The patch this nanobody covers on its target, a DUF2922 domain-containing protein from Bacillales, takes in a strand, the loop after it, and a helix that runs into another loop.

Target sequence: MAKTLELNFMTETGKVSRLAIDNPKEPIDQAVVKQSMEQIIASNAFHSPNGNYTAVESARVIERNVTDYEIV

Starting nanobody: QVQLVESGGGVVQPGRSLRLSCAASGSISNIKIMGWYRQAPGKQRELVASIYSRNGGTNYADSVKGRFTISRDNSKNTMYLQMNSLKPEDTAVYYCYAYKLISSDPDYQRLESYWGQGTQVTVSS

Numbering is sequential along each chain, with no antibody scheme applied. At the start, the binder's CDR3 pairs backbone to backbone with the target strand from Arg18 to Asp22, while CDR1 and CDR2 meet the stretch from Gln39 to His47. Each round mutates the parent sequence, the best binder so far. Every structure and outcome here is a model's prediction, and none comes from the lab.

## Round 1: positions 52 and 54

How does Y52F+R54G alter the interaction? The prediction is essentially unchanged, so the parent stays. Binder Phe52 keeps tyrosine's contacts with the target's Ser43 and Ala45 and adds Gln39 and Ile40. Gly54 gives up arginine's hydrogen bond to the target's Asn44 backbone and its contacts with Ala45 and His47. Gain and loss may cancel, or both may be minor.

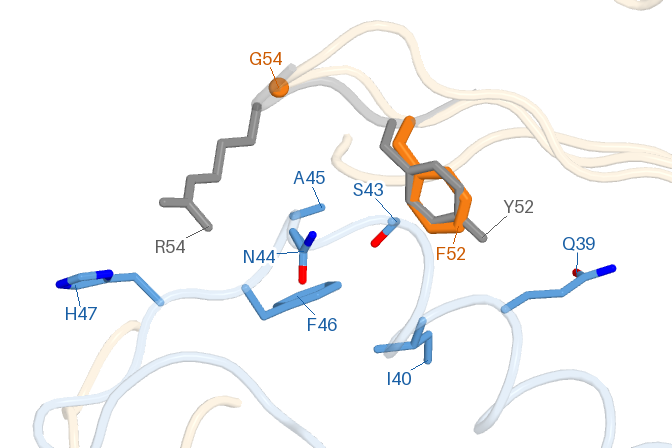
Y52F+R54G near target Gln39, Ser43 and Asn44, with old side chains gray, new ones orange and target residues blue. Each close-up shows one of several predicted models, with close polar atoms joined by dashes; some don't hold up in repeat predictions, and the text doesn't count them.

## Round 2: positions 112 and 113

Up, down or flat: binding after E112I+S113A? Up, in the model, and this becomes the parent. Binder Ile112 rests against the target's Asp22, which glutamate only grazed, and removing a negative charge beside that acid plausibly helps. Ala113 trades serine's side-chain hydrogen bonds for backbone bonds to the target's Asp22 and Asn23. Either mutation could be responsible.

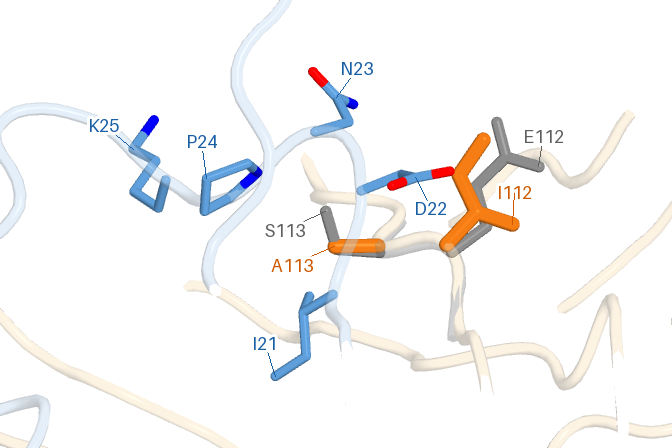
E112I+S113A beside target Asp22 and Asn23.

## Round 3: position 111

So if I introduce L111Y, does binding go down? No, it is predicted to hold steady, and the parent stays. Like leucine, binder Tyr111 lies against the target's Leu19 and Phe46 and keeps the backbone bonds to Ala20 and Asp22. This greasy spot seems to accept a ring without rewarding it.

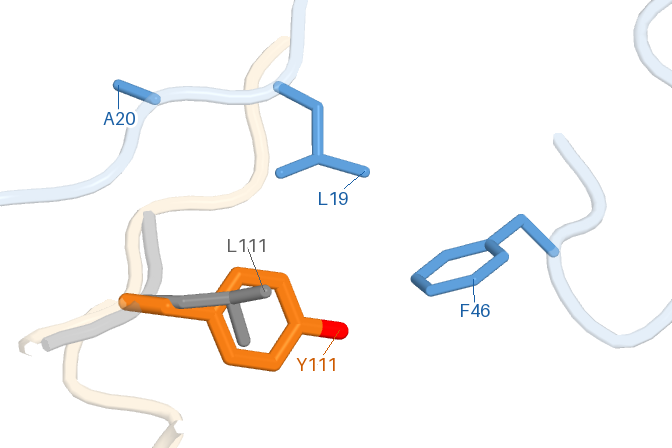
L111Y with target Leu19, Ala20 and Phe46.

## Round 4: positions 110 and 113

What does R110Y+A113P do to the interaction? It is predicted to be greatly diminished, and the pair is dropped. The model cannot place this binder reliably, so any explanation rests on the parent. Tyrosine cannot replace binder Arg110's salt bridge to the target's Asp22, and proline lacks the backbone NH that Ala113 can offer the strand.

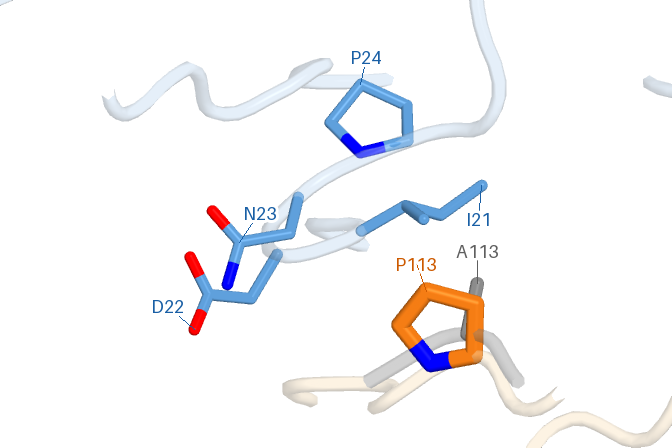
A113P near target Asp22 and Asn23.

## Round 5: positions 99 and 108

Is binding up, down or flat after Y99L+Y108D? Flat, by prediction, so nothing carries forward. Binder Leu99 takes over tyrosine's hydrophobic contact with the target's Ile21. Asp108 loses a hydrogen bond to the target's Glu6 and contact with Ala20, but stays against Arg18, whose positive charge may compensate.

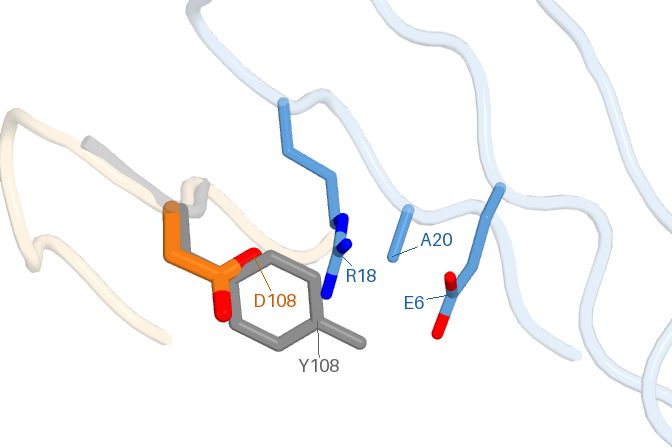
Y108D with target Glu6, Arg18 and Ala20.

## Round 6: position 106

If I introduce P106S, does binding drop? No, predicted binding rises, and the parent now carries Ser106. This CDR3 residue only brushes the target's Pro49, where proline sat snugly. Next door, binder Asp107 gains a backbone hydrogen bond to the target's Ser17, while Tyr108 loses its bond to Glu6. The benefit is probably indirect, with a more flexible loop settling differently.

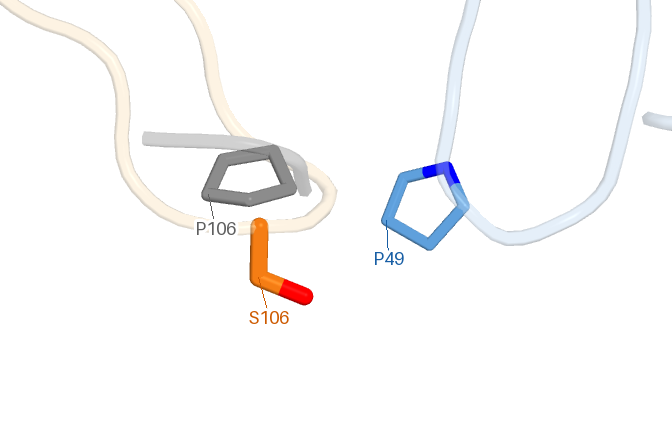
P106S beside target Pro49.

## Round 7: positions 108 and 113

How does Y108L+A113H change the interaction? The modelled interaction weakens, and the parent stands. Binder Leu108 keeps the target's Arg18 but loses Ala20. His113 retains its backbone bonds and reaches the target's Pro24 and Lys25, while binder contacts with Val32, Ala45 and Ser17 disappear elsewhere. The larger side chain may nudge the whole binder aside.

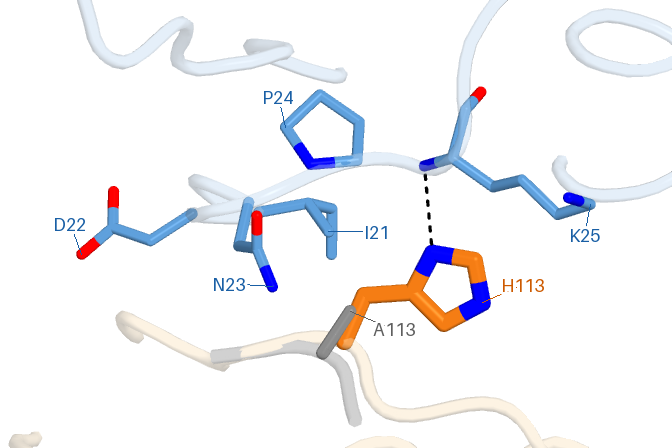
A113H near target Asp22, Pro24 and Lys25.

## Round 8: positions 52 and 109

Up, down or flat with Y52V+Q109P? Sharply up, the model says, and both mutations join the parent. Binder Val52 still meets the target's Ser43 and Ala45, though no longer Phe46, and binder Ile33 and Ser50 gain contacts with Gln39. Pro109 keeps the target's Leu19 and the backbone bond to Ala20, giving up bonds to Arg18 and His47. A smaller residue at 52 may let the helix sit closer, and proline may preshape CDR3, but their contributions cannot be separated here.

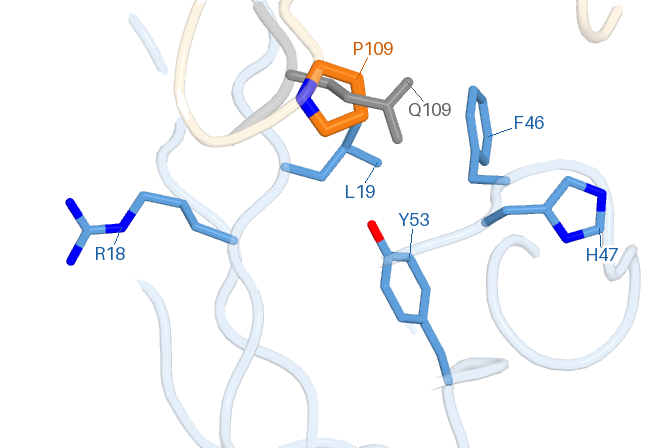
Q109P with target Arg18, Leu19 and His47.

## Round 9: positions 99 and 108

Does binding go down with Y99E+Y108L? Yes, predicted binding falls steeply, so both are discarded. Binder Glu99 hardly reaches the target's Ile21, which tyrosine covered, and a charge is a poor match for that hydrocarbon. Leu108 keeps the target's Arg18 and Ala20 and adds Leu19, making position 99 the likelier culprit. Contacts with the target helix thin out too.

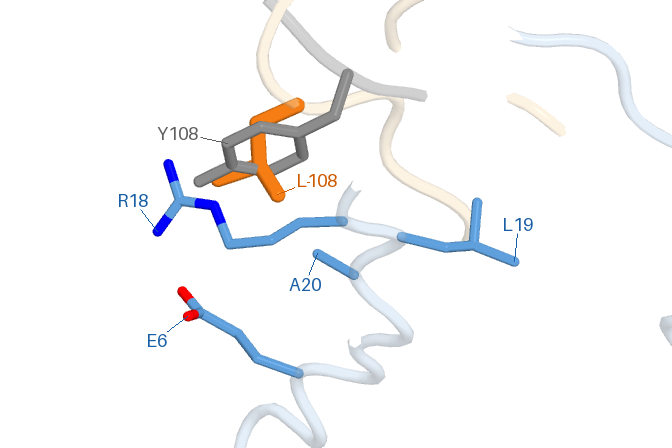
Y108L with target Arg18, Leu19 and Ala20.

## Round 10: positions 52 and 111

How does V52T+L111P affect the interaction? It is far weaker in the prediction, with no trustworthy docked structure, and the parent is kept. Binder Leu111 touches the target's Leu19, Ile21 and Phe46 and bonds to the backbone at Ala20 and Asp22. Proline, without an NH, would probably break that pairing. Thr52 also brings a hydroxyl to where valine met the target's Ser43 and Ala45.

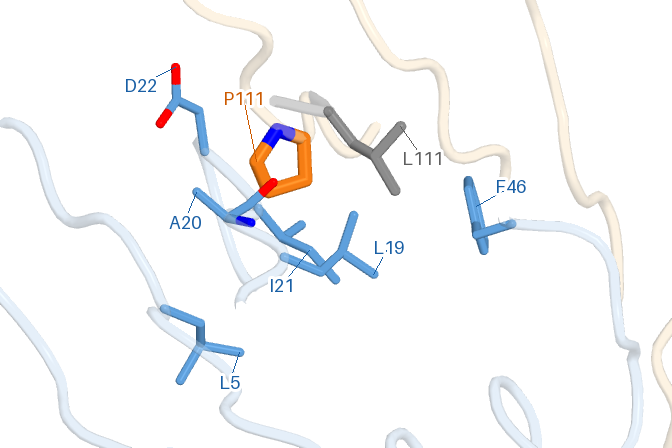
L111P laid onto the parent's pose, near target Leu19, Ala20, Asp22 and Phe46.

## Round 11: positions 108 and 113

Which way does binding go after Y108M+A113I: up, down or flat? Far down, as modelled, and neither is kept. Binder Met108 adds the target's Glu6 and Leu19 to tyrosine's contacts. Ile113 presses against the target's Ile21, but its backbone bond to Asn23 goes, as does binder Trp115's. A branched side chain may pry this end of the pairing open.

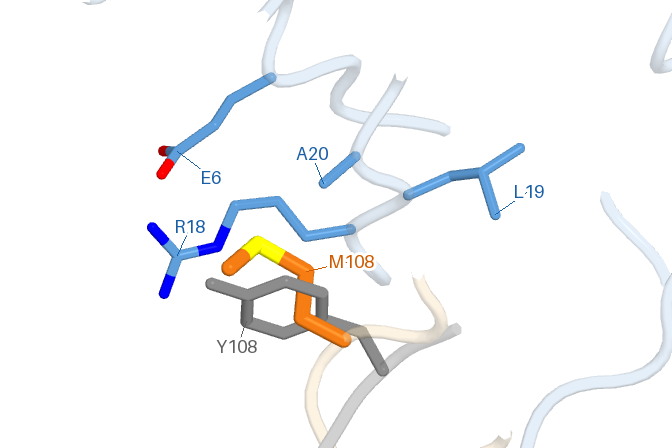
Y108M with target Glu6, Arg18, Leu19 and Ala20.

## Round 12: positions 110 and 112

So if I make R110N+I112V, does binding drop? Yes, it is expected to, and the parent stays. Binder Asn110 still touches the target's Ala20, but a neutral hydrogen bond replaces the salt bridge to Asp22. Val112 rests on that same aspartate much as isoleucine did, so the lost charge is the likelier cause.

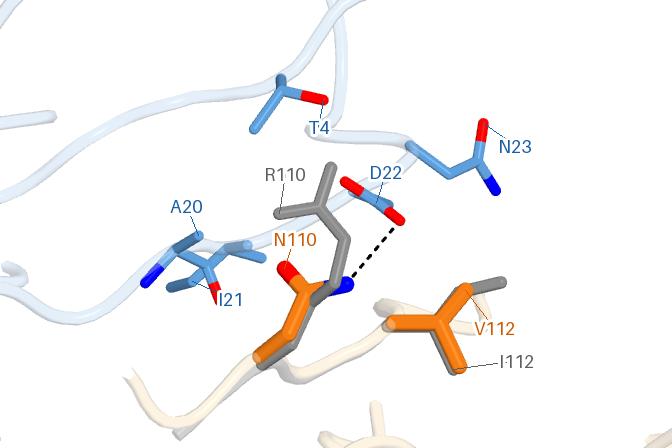
R110N+I112V near target Ala20 and Asp22.

## Round 13: positions 33 and 110

What happens to the interaction with I33T+R110T? It is predicted to weaken greatly, and the pair is set aside. In CDR1, binder Ile33 nestles against the target's Gln39, Ala45 and Phe46, which the smaller, more polar threonine only skims. Thr110 keeps the target's Ala20 but has no salt bridge to Asp22. Both losses could matter.

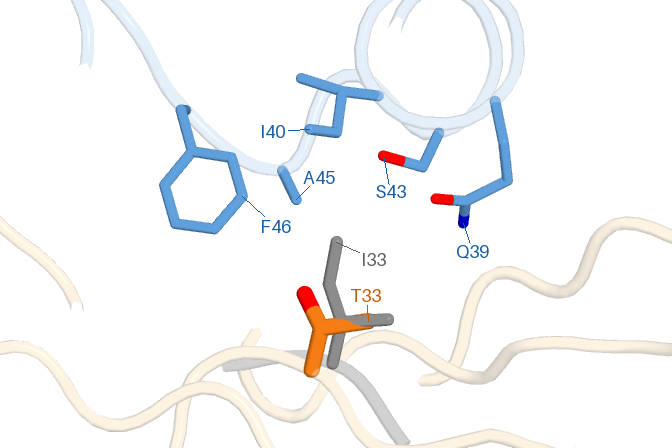
I33T with target Gln39, Ala45 and Phe46.

## Round 14: positions 54 and 113

Up, down or flat for R54G+A113I? The computed answer is far down, leaving the parent in place. Binder Gly54 loses the hydrogen bond to the target's Asn44. Ile113 meets the target's Ile21 but loses its backbone bonds to Asp22 and Asn23. R54G was tolerated in round 1, while A113I also appears in round 11, so suspicion falls on isoleucine.

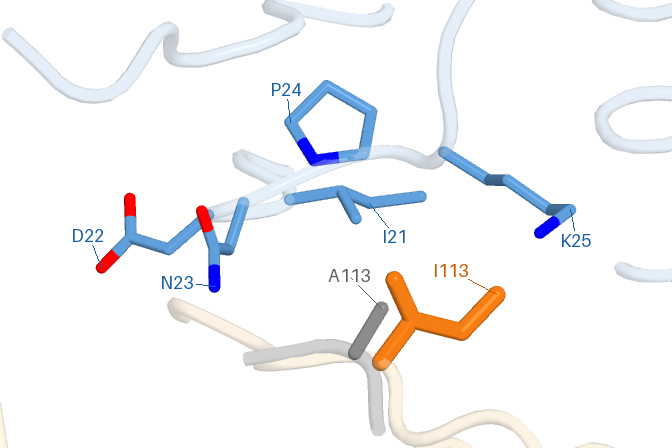
A113I near target Ile21, Asp22 and Asn23.

## Round 15: positions 109 and 110

Does introducing P109E+R110L lower binding? Yes, by a lot in the model, so the parent stands. Binder Glu109 restores a backbone bond to the target's Arg18 but leaves Leu19, and Leu110 keeps Ala20 without the Asp22 salt bridge. The recovered bond apparently cannot offset losing proline and the positive charge.

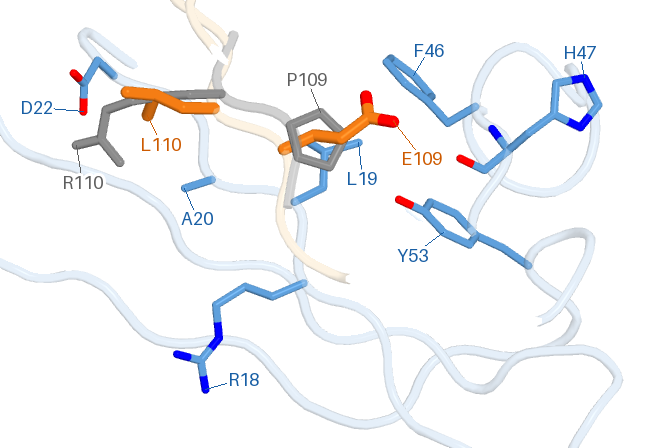
P109E+R110L with target Arg18, Leu19, Ala20 and Asp22.

## Round 16: positions 99 and 109

How does Y99Q+P109I alter the interaction? The predicted interaction is diminished, and neither mutation stays. Binder Gln99, like glutamate earlier, makes only glancing contact with the target's Ile21. Ile109 keeps the target's Leu19, adds Phe46 and regains the Arg18 backbone bond. Uncovering Ile21 or losing proline's rigidity may outweigh those gains.

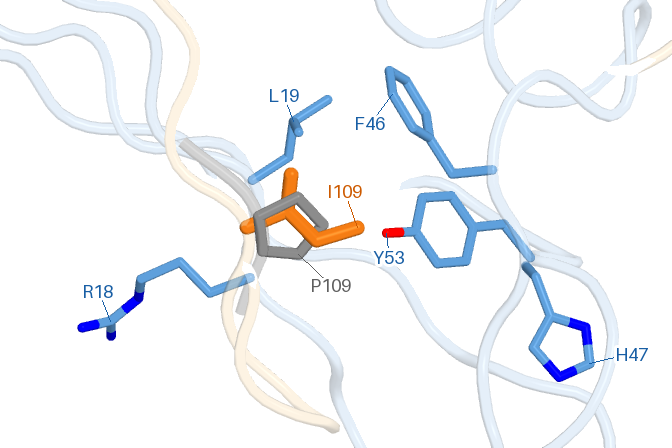
P109I with target Arg18, Leu19 and Phe46.

## Round 17: positions 112 and 113

Is binding up, down or flat with I112Y+A113S? Flat, in the model, so the parent is unchanged. Binder Tyr112 extends from the target's Asp22 to Asn23. Ser113 preserves the backbone bonds and adds side-chain bonds to the same residues, though binder Trp115 loses its bond to Asn23. Serine seems small enough to fit.

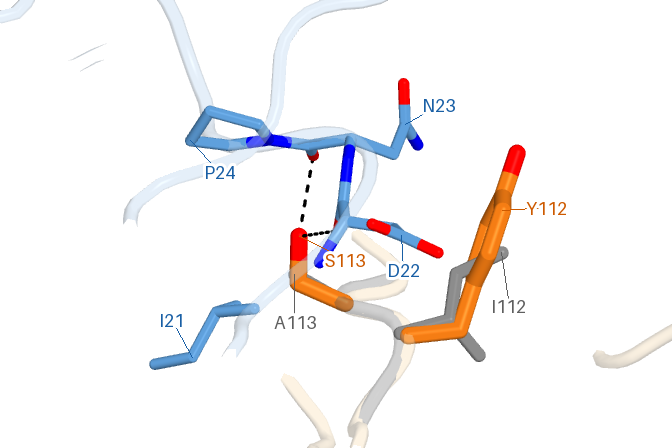
I112Y+A113S beside target Asp22 and Asn23.

## Round 18: positions 54 and 112

If I introduce R54A+I112Y, does binding go down? No, it is predicted to stay level, and the parent remains. Binder Ala54 drops the hydrogen bond to the target's Asn44, while Tyr112 again spans Asp22 and Asn23. Together with round 1, this suggests Arg54 contributes little.

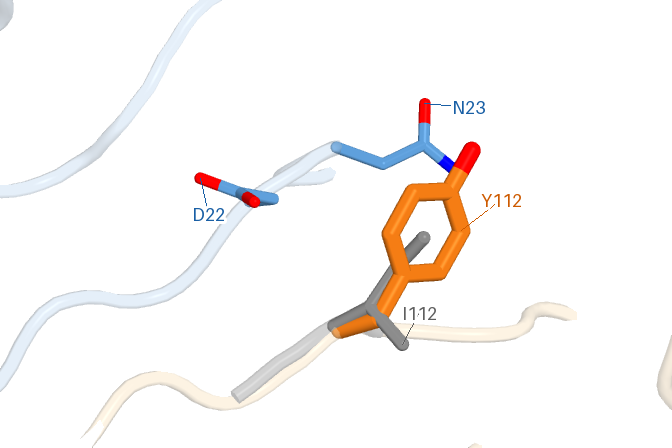
I112Y with target Asp22 and Asn23.

## Round 19: positions 52 and 102

What does V52Y+I102N do to the interaction? It is modelled as weaker, and the pair is dropped. Binder Tyr52 keeps the target's Ser43 but loses Ala45, and binder Ile33 slips off Phe46. Asn102 loses isoleucine's faint contact with the target's Asp22, and binder Ile112 leaves that residue too. Either mutation could be unsettling its neighbors.

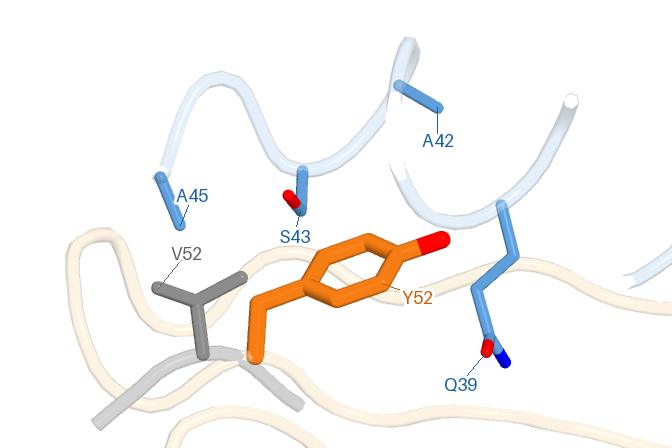
V52Y near target Gln39, Ser43 and Ala45.

## What the target wants

The best design comes from round 8 and carries Y52V+P106S+Q109P+E112I+S113A. Its interface is confidently modelled, and its predicted binding is far better than the starting nanobody's.

Final sequence: QVQLVESGGGVVQPGRSLRLSCAASGSISNIKIMGWYRQAPGKQRELVASIVSRNGGTNYADSVKGRFTISRDNSKNTMYLQMNSLKPEDTAVYYCYAYKLISSDSDYPRLIAYWGQGTQVTVSS

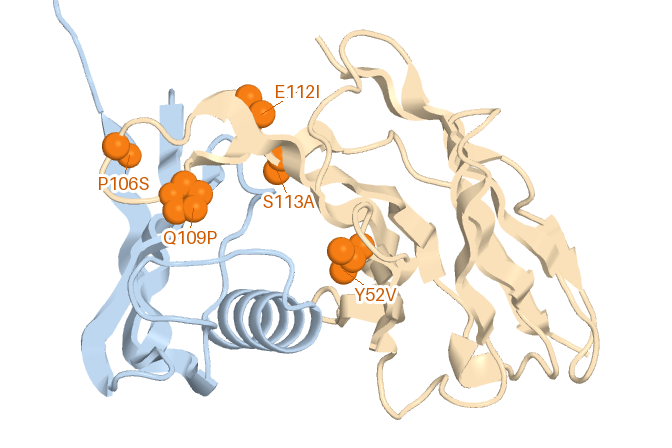
The final complex, with the target pale blue, the binder pale orange and side chains that differ from the start as orange spheres.

Most mutations came in pairs, so single-position preferences are largely inferred. The predictions favor a CDR3 that pairs with the target's backbone from Ala20 to Asn23. Along it, the binder does best with proline at 109, arginine at 110 to bridge to the target's Asp22, and leucine or tyrosine at 111 against Leu19 and Phe46. Position 112 suits an uncharged residue such as isoleucine or tyrosine, and 113 a small one, alanine or serine. Earlier in the loop, serine beats proline at 106.

Around that strand, the predictions favor hydrophobic cover: binder tyrosine or leucine at 99 over the target's Ile21, isoleucine at 33 against Phe46, and a compact valine at 52 beside Ser43 and Ala45. Binder position 54 looks forgiving, and 108 shows no clear gain from replacing tyrosine.

They argue against proline at binder 111 or 113, bulk at 113, polar replacements at 33 or 99, and losing the charge at 110. Extra contacts appear to be worth little if they disturb the strand pairing.